Antibody Fv design against a molybdopterin synthase sulfur carrier subunit

The target, from the PVC group of bacteria: MIKVLFFAQLKDAFGVGERTMEAREGTTVSEFIQSLFEETAVARLKGLPMLYSINEDFVDENQALRDKDTLALLPPVAGG

The starting Fv, numbered sequentially along each chain: VH: EVQLVESGGGLVQPGGSLRLSCAASGFTVSDYFIHWVRQAPGKGLEWVASIYTNFDLIYYADSVKGRFTISADTSKNTAYLQMNSLRAEDTAVYYCARSDDNGNYAYWGQGTLVTVSS VL: DIQMTQSPSSLSASVGDRVTITCRASQSGLIAVAWYQQKPGKAPKLLIYSNKFLQSGVPSRFSGSRSGTDFTLTISSLQPEDFATYYCQQLTDPPPTFGQGTKVEIK

Modelled complex:
Amino acid sequence: MIKVLFFAQLKDAFGVGERTMEAREGTTVSEFIQSLFEETAVARLKGLPMLYSINEDFVDENQALRDKDTLALLPPVAGG
Amino acid sequence: EVQLVESGGGLVQPGGSLRLSCAASGFTVSDYFIHWVRQAPGKGLEWVASIYTNFDLIYYADSVKGRFTISADTSKNTAYLQMNSLRAEDTAVYYCARSDDNGNYAYWGQGTLVTVSS
Amino acid sequence: DIQMTQSPSSLSASVGDRVTITCRASQSGLIAVAWYQQKPGKAPKLLIYSNKFLQSGVPSRFSGSRSGTDFTLTISSLQPEDFATYYCQQLTDPPPTFGQGTKVEIK
């Protein structure tokens, strides 16, 4: 089980700022995100640029997830 | 191969207008954020405006809001920056850039010079 | 807005030197920083993304790190082609802001 934090457009699409979700040990961020964006609520956001952090440390999409990780999904800012 | 080419820079008087073009190749302009970043002579980089056409996202720096308009024409695969009410402090090289999947400005054009001077 | 304050504004170094450039963010939080190299008359080139990851095609002598609100670019052994101006950029708090630049010159 991992905790997923949603920011910006993702928070709006899910209607919540976080969710507890299942992820198999060793699933990469990219594999998890691919599965997440199959959900109808967020399918339209596929292709939006994304930053990832695990336990407050920015990672690339090849990083493997572990039980009890906190994964944050941050669309990068483009404006002010 | 991803490529961006700016054009349309030149000399203009204060209060004047120019339209810059950012011609894209190797990708579809509506599928990515396109940014305008400027650099005054001898100075650093300043973000100006961004557009992501497929998500209807447009953003401006406070210094240009109300004067500049960013747009894209998908049929010409080109982004534009319409600059109105130009001021001397708008003098800069203007770059267009495209984000990668993480939002980093991974692809840049060569820049086009805008000089605003009496 | 997050201000990114680079230091030093310029430095002189010799080929082979270890060079360290720092950007300090004006606020704490979850901040992602990219680093760019710019040579005179050229567009910036992305070197480091998300604080510490090397962009494809960038030599491994470049590295990035974070400690609190300090973000650091390190060149472990300066090469002749590394004399340039370097910029940091934060991408997590609107508007996206650049540091003012650090010019690295030959000694």

Every structure and binding effect described here was predicted by computer rather than measured.

1. Light N51→P changed a CDR-L2 residue that only grazed target F58. The substitution was predicted to weaken binding. Proline sat more firmly against F58, but light A32, F53 and T92 each lost a target contact. Its rigid backbone may have disturbed the surrounding fit, and the starting design remained the incumbent.

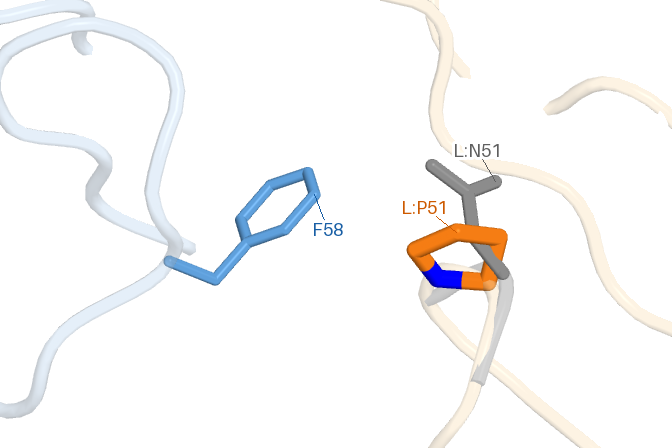
Light N51→P near target F58, with the old binder laid onto the new pose (old side chain gray, new one orange, target residues blue). These views use one predicted model apiece and draw its polar contacts as dashes; a bond that most other predictions lack is treated as absent in the text.

2. Light F53→V shrank a CDR-L2 side chain that lay against target V59 and D60. Predicted affinity was about the same, so the incumbent stayed. Valine made no lasting contact, and two heavy-chain hydrogen bonds to target M50 disappeared. New heavy-chain contacts with target R44, L48 and P76 may have compensated.

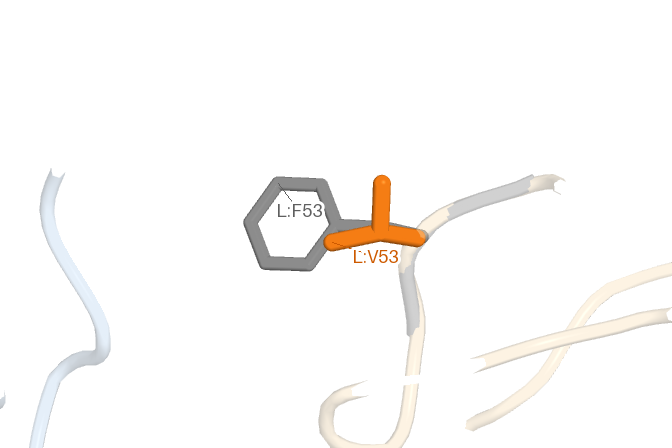
Light F53→V, with the old binder laid onto the new pose and no target residue near enough to draw.

3. Heavy F55→D put a charge in CDR-H2, where the ring had rested on target L45, G47 and L48. Computed binding hardly moved, and the variant was not kept. Aspartate formed a salt bridge with target R44, apparently an even trade for the nonpolar contacts.

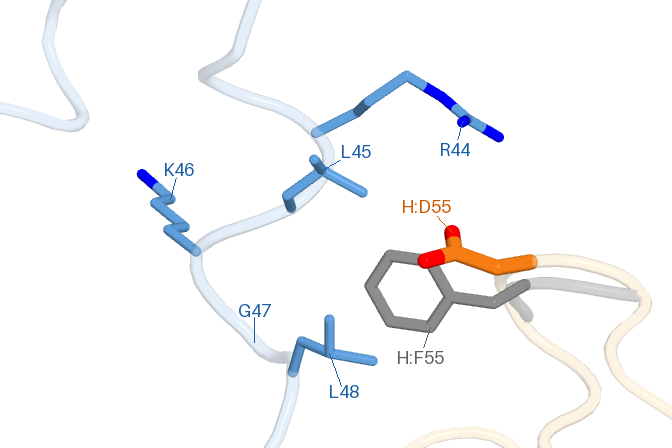
Heavy F55→D beside target R44, L45, K46, G47 and L48.

4. Light P94→F replaced a CDR-L3 proline nestled against target V77 and G80. This was expected to hurt, leaving the incumbent in place. Though larger, phenylalanine only brushed the target's C-terminal tail, and heavy D101 and N102 lost their hydrogen bonds to target M50. The compact proline probably fitted the tail better.

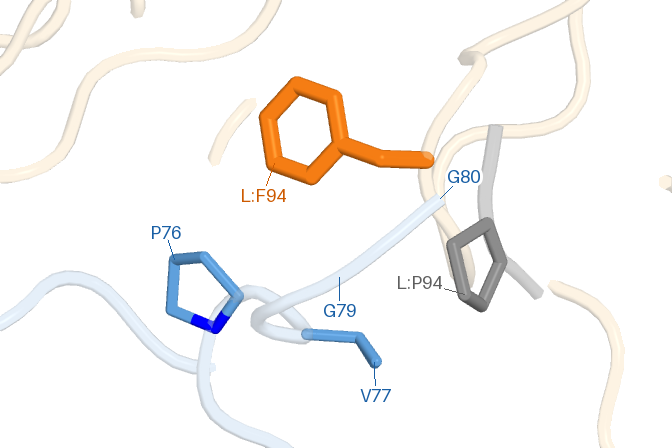
Light P94→F with target P76, V77, G79 and G80.

5. Heavy N102→F altered a CDR-H3 residue that hydrogen-bonded to the backbone of target M50. Predicted affinity was essentially unchanged, as was the incumbent. The ring gave up that bond and leaned on target Y52, so aromatic contact seemed to offset the polar loss.

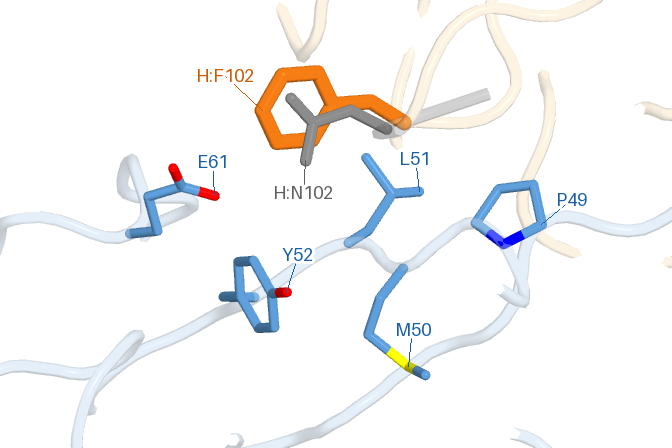
Heavy N102→F near target P49, M50, L51, Y52 and E61.

6. Light D93→S removed a negative charge from CDR-L3, where aspartate had only skimmed target V77. Computed binding went up, and this variant became the incumbent. The contacts did not explain the gain: serine had no steady partner, while heavy S50 and light P96 each lost a contact. Possibly an unpaired charge had been costly beside a nonpolar surface.

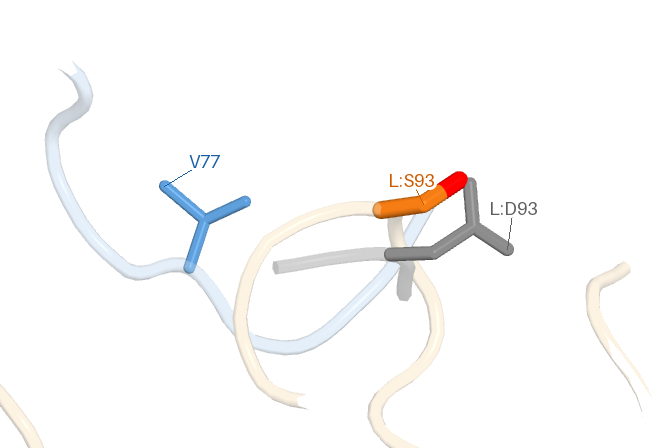
Light D93→S next to target V77.

7. In CDR-L2, light S50→E lengthened a residue in faint contact with target L51 and F58. Predicted affinity was lower, and serine was retained. Glutamate pressed against L51, and heavy Y59 gained a hydrogen bond to target Q9, but heavy-chain bonds to target G47 and M50 were lost. A carboxylate likely suited this hydrophobic patch poorly, since shedding its water is costly.

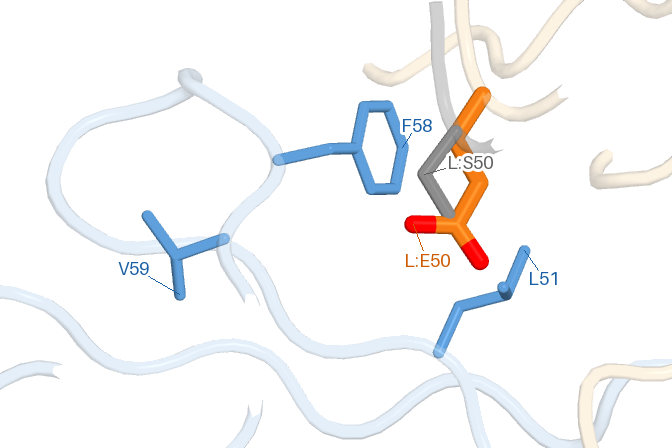
Light S50→E facing target L51, F58 and V59.

8. Light N51→W returned to the asparagine at the edge of target F58. The substitution was expected to reduce affinity sharply and was discarded. Tryptophan and three CDR-L2 neighbors gained contacts with F58, while light A32 lost target L51 and light T92 lost F58. Proline had caused those same two losses, suggesting that drawing CDR-L2 onto F58 came at the other loops' expense.

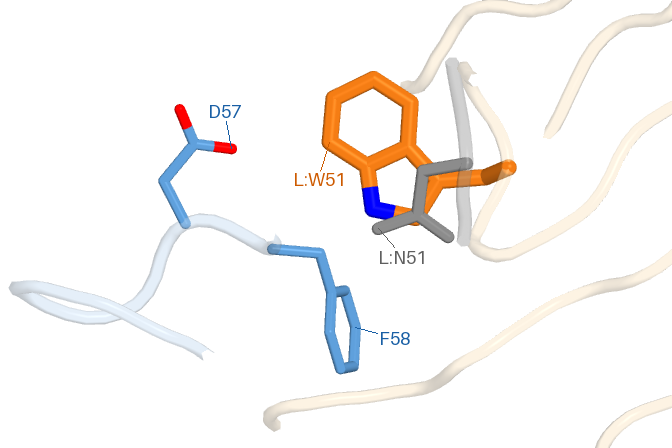
Light N51→W beside target D57 and F58.

9. Light L91→E changed a CDR-L3 leucine that, in the incumbent, lightly touched target P76 and V77. Computed binding went down, so leucine stayed. Glutamate reached target L51, while light A32 lost its contact there and heavy F33 lost target P49. As at light position 50, an acid against L51 was the likely problem.

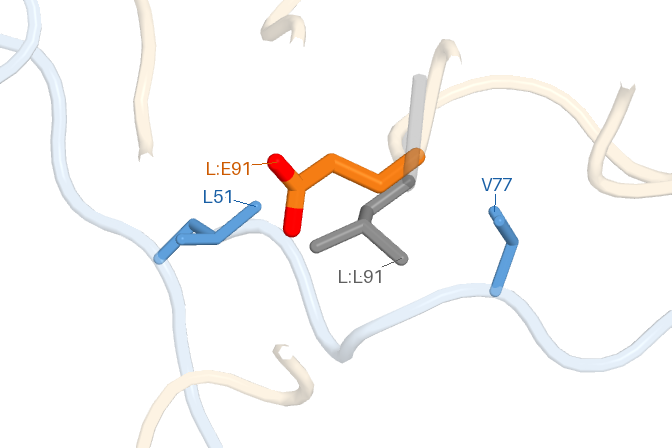
Light L91→E with target L51 and V77.

10. Light P95→M replaced a CDR-L3 proline in marginal contact with target G79. Predicted affinity was much lower, and the incumbent stood. Methionine found no stable partner, and light P94 slipped off target V77. Proline here often sets the shape of CDR-L3, so its role was probably structural.

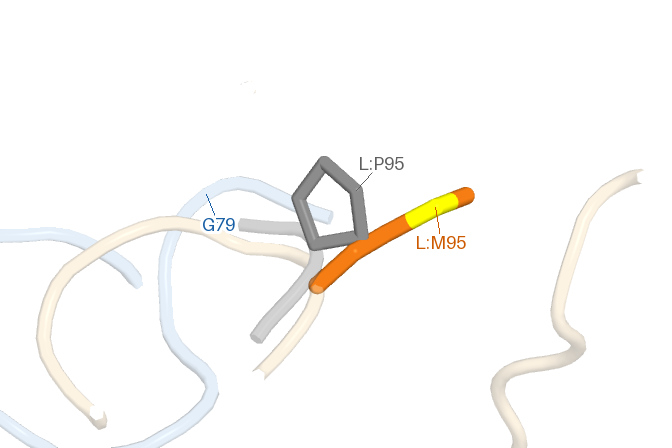
Light P95→M near target G79.

11. Light P95→N put a polar residue in place of the same proline beside target G79. It was predicted to weaken binding and was dropped. Asparagine hydrogen-bonded to the G79 backbone, and light P94 gained backbone bonds to target A78 and G79. Yet P94 again lost V77, and light T92 lost target F58. Loop shape seemed to matter more than added hydrogen bonds.

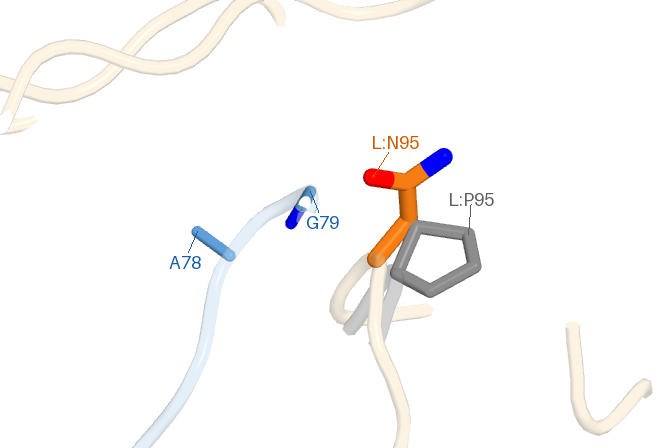
Light P95→N alongside target A78 and G79.

12. Light L30→A trimmed a CDR-L1 leucine that spanned target F7, E56, F58 and L74. The change was expected to reduce affinity and was not carried forward. Alanine reached only F58, presumably leaving much of this largely hydrophobic surface uncovered.

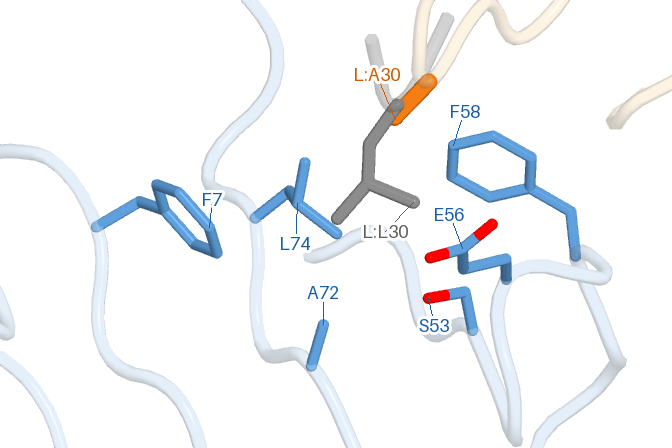
Light L30→A among target F7, S53, E56, F58, A72 and L74.

13. Heavy H35→F replaced a CDR-H1 histidine that had no consistent target contact. This was predicted to strengthen binding, making the variant the new incumbent. Phenylalanine met target A78, and heavy S50 regained both its close contact and its hydrogen bond with that residue. A nonpolar ring likely enclosed the alanine's methyl group better than histidine could.

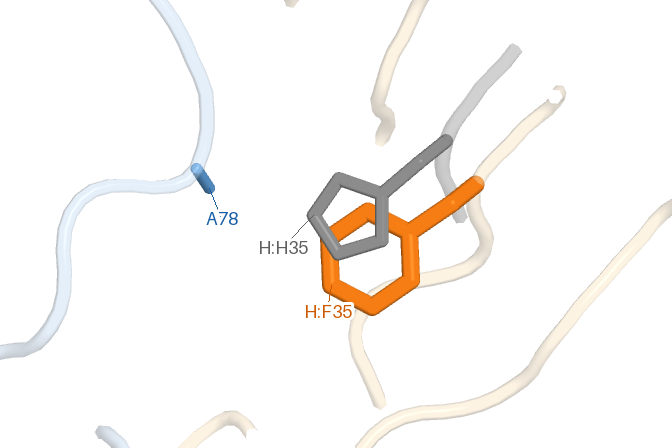
Heavy H35→F next to target A78.

14. Heavy F33→Y added a hydroxyl to the CDR-H1 ring lying against target P49 and A78. Predicted affinity was higher, and this variant took over as incumbent. Tyrosine kept both contacts, and light A32 recovered a contact with target L51. No new hydrogen bond appeared, so the gain may have reflected a subtle change in fit.

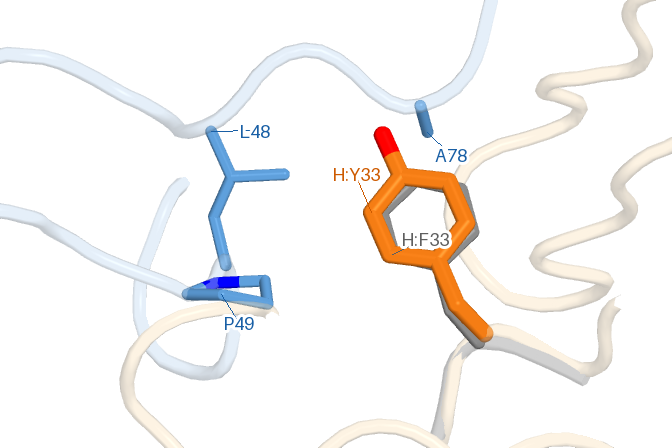
Heavy F33→Y with target L48, P49 and A78.

15. Light T92→R placed a long, charged side chain in CDR-L3, where threonine had touched target F58. Computed binding fell steeply, and threonine was kept. Arginine lay against target L74, while light L30 lost target F7 and L74, and heavy W47 lost target A78. Arginine probably crowded the leucine off its hydrophobic patch.

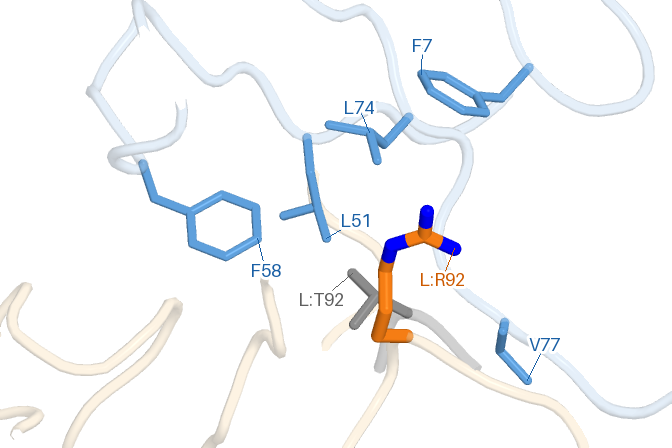
Light T92→R among target F7, L51, F58, L74 and V77.

The best design combined light D93→S, heavy H35→F and heavy F33→Y, and its predicted affinity was far higher than that of the start: VH: EVQLVESGGGLVQPGGSLRLSCAASGFTVSDYYIFWVRQAPGKGLEWVASIYTNFDLIYYADSVKGRFTISADTSKNTAYLQMNSLRAEDTAVYYCARSDDNGNYAYWGQGTLVTVSS VL: DIQMTQSPSSLSASVGDRVTITCRASQSGLIAVAWYQQKPGKAPKLLIYSNKFLQSGVPSRFSGSRSGTDFTLTISSLQPEDFATYYCQQLTSPPPTFGQGTKVEIK

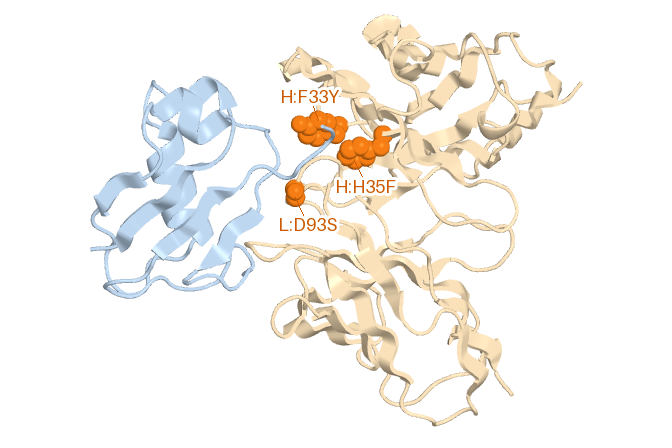
The final complex, with the target pale blue, the binder pale orange and the substituted side chains as orange spheres.

The predictions favored aromatic side chains around target P49 and A78, with tyrosine at heavy 33 and phenylalanine at heavy 35. Heavy W47, S50, Y52 and Y59 completed this surface, and heavy D101 held the backbone of target M50, though none of these was varied. On the light chain, the predictions favored leucine at 30 over target F7, F58 and L74, leucine at 91, a compact threonine at 92, an uncharged serine at 93, and prolines at 94 and 95 along the target's tail. Heavy 55, heavy 102 and light 53 each tolerated the one alternative tried. The changes to avoid, by predicted binding, were charges against target L51 or L74, proline or tryptophan at light 51, shortening light L30, and replacing light P94 or P95, even in exchange for new hydrogen bonds.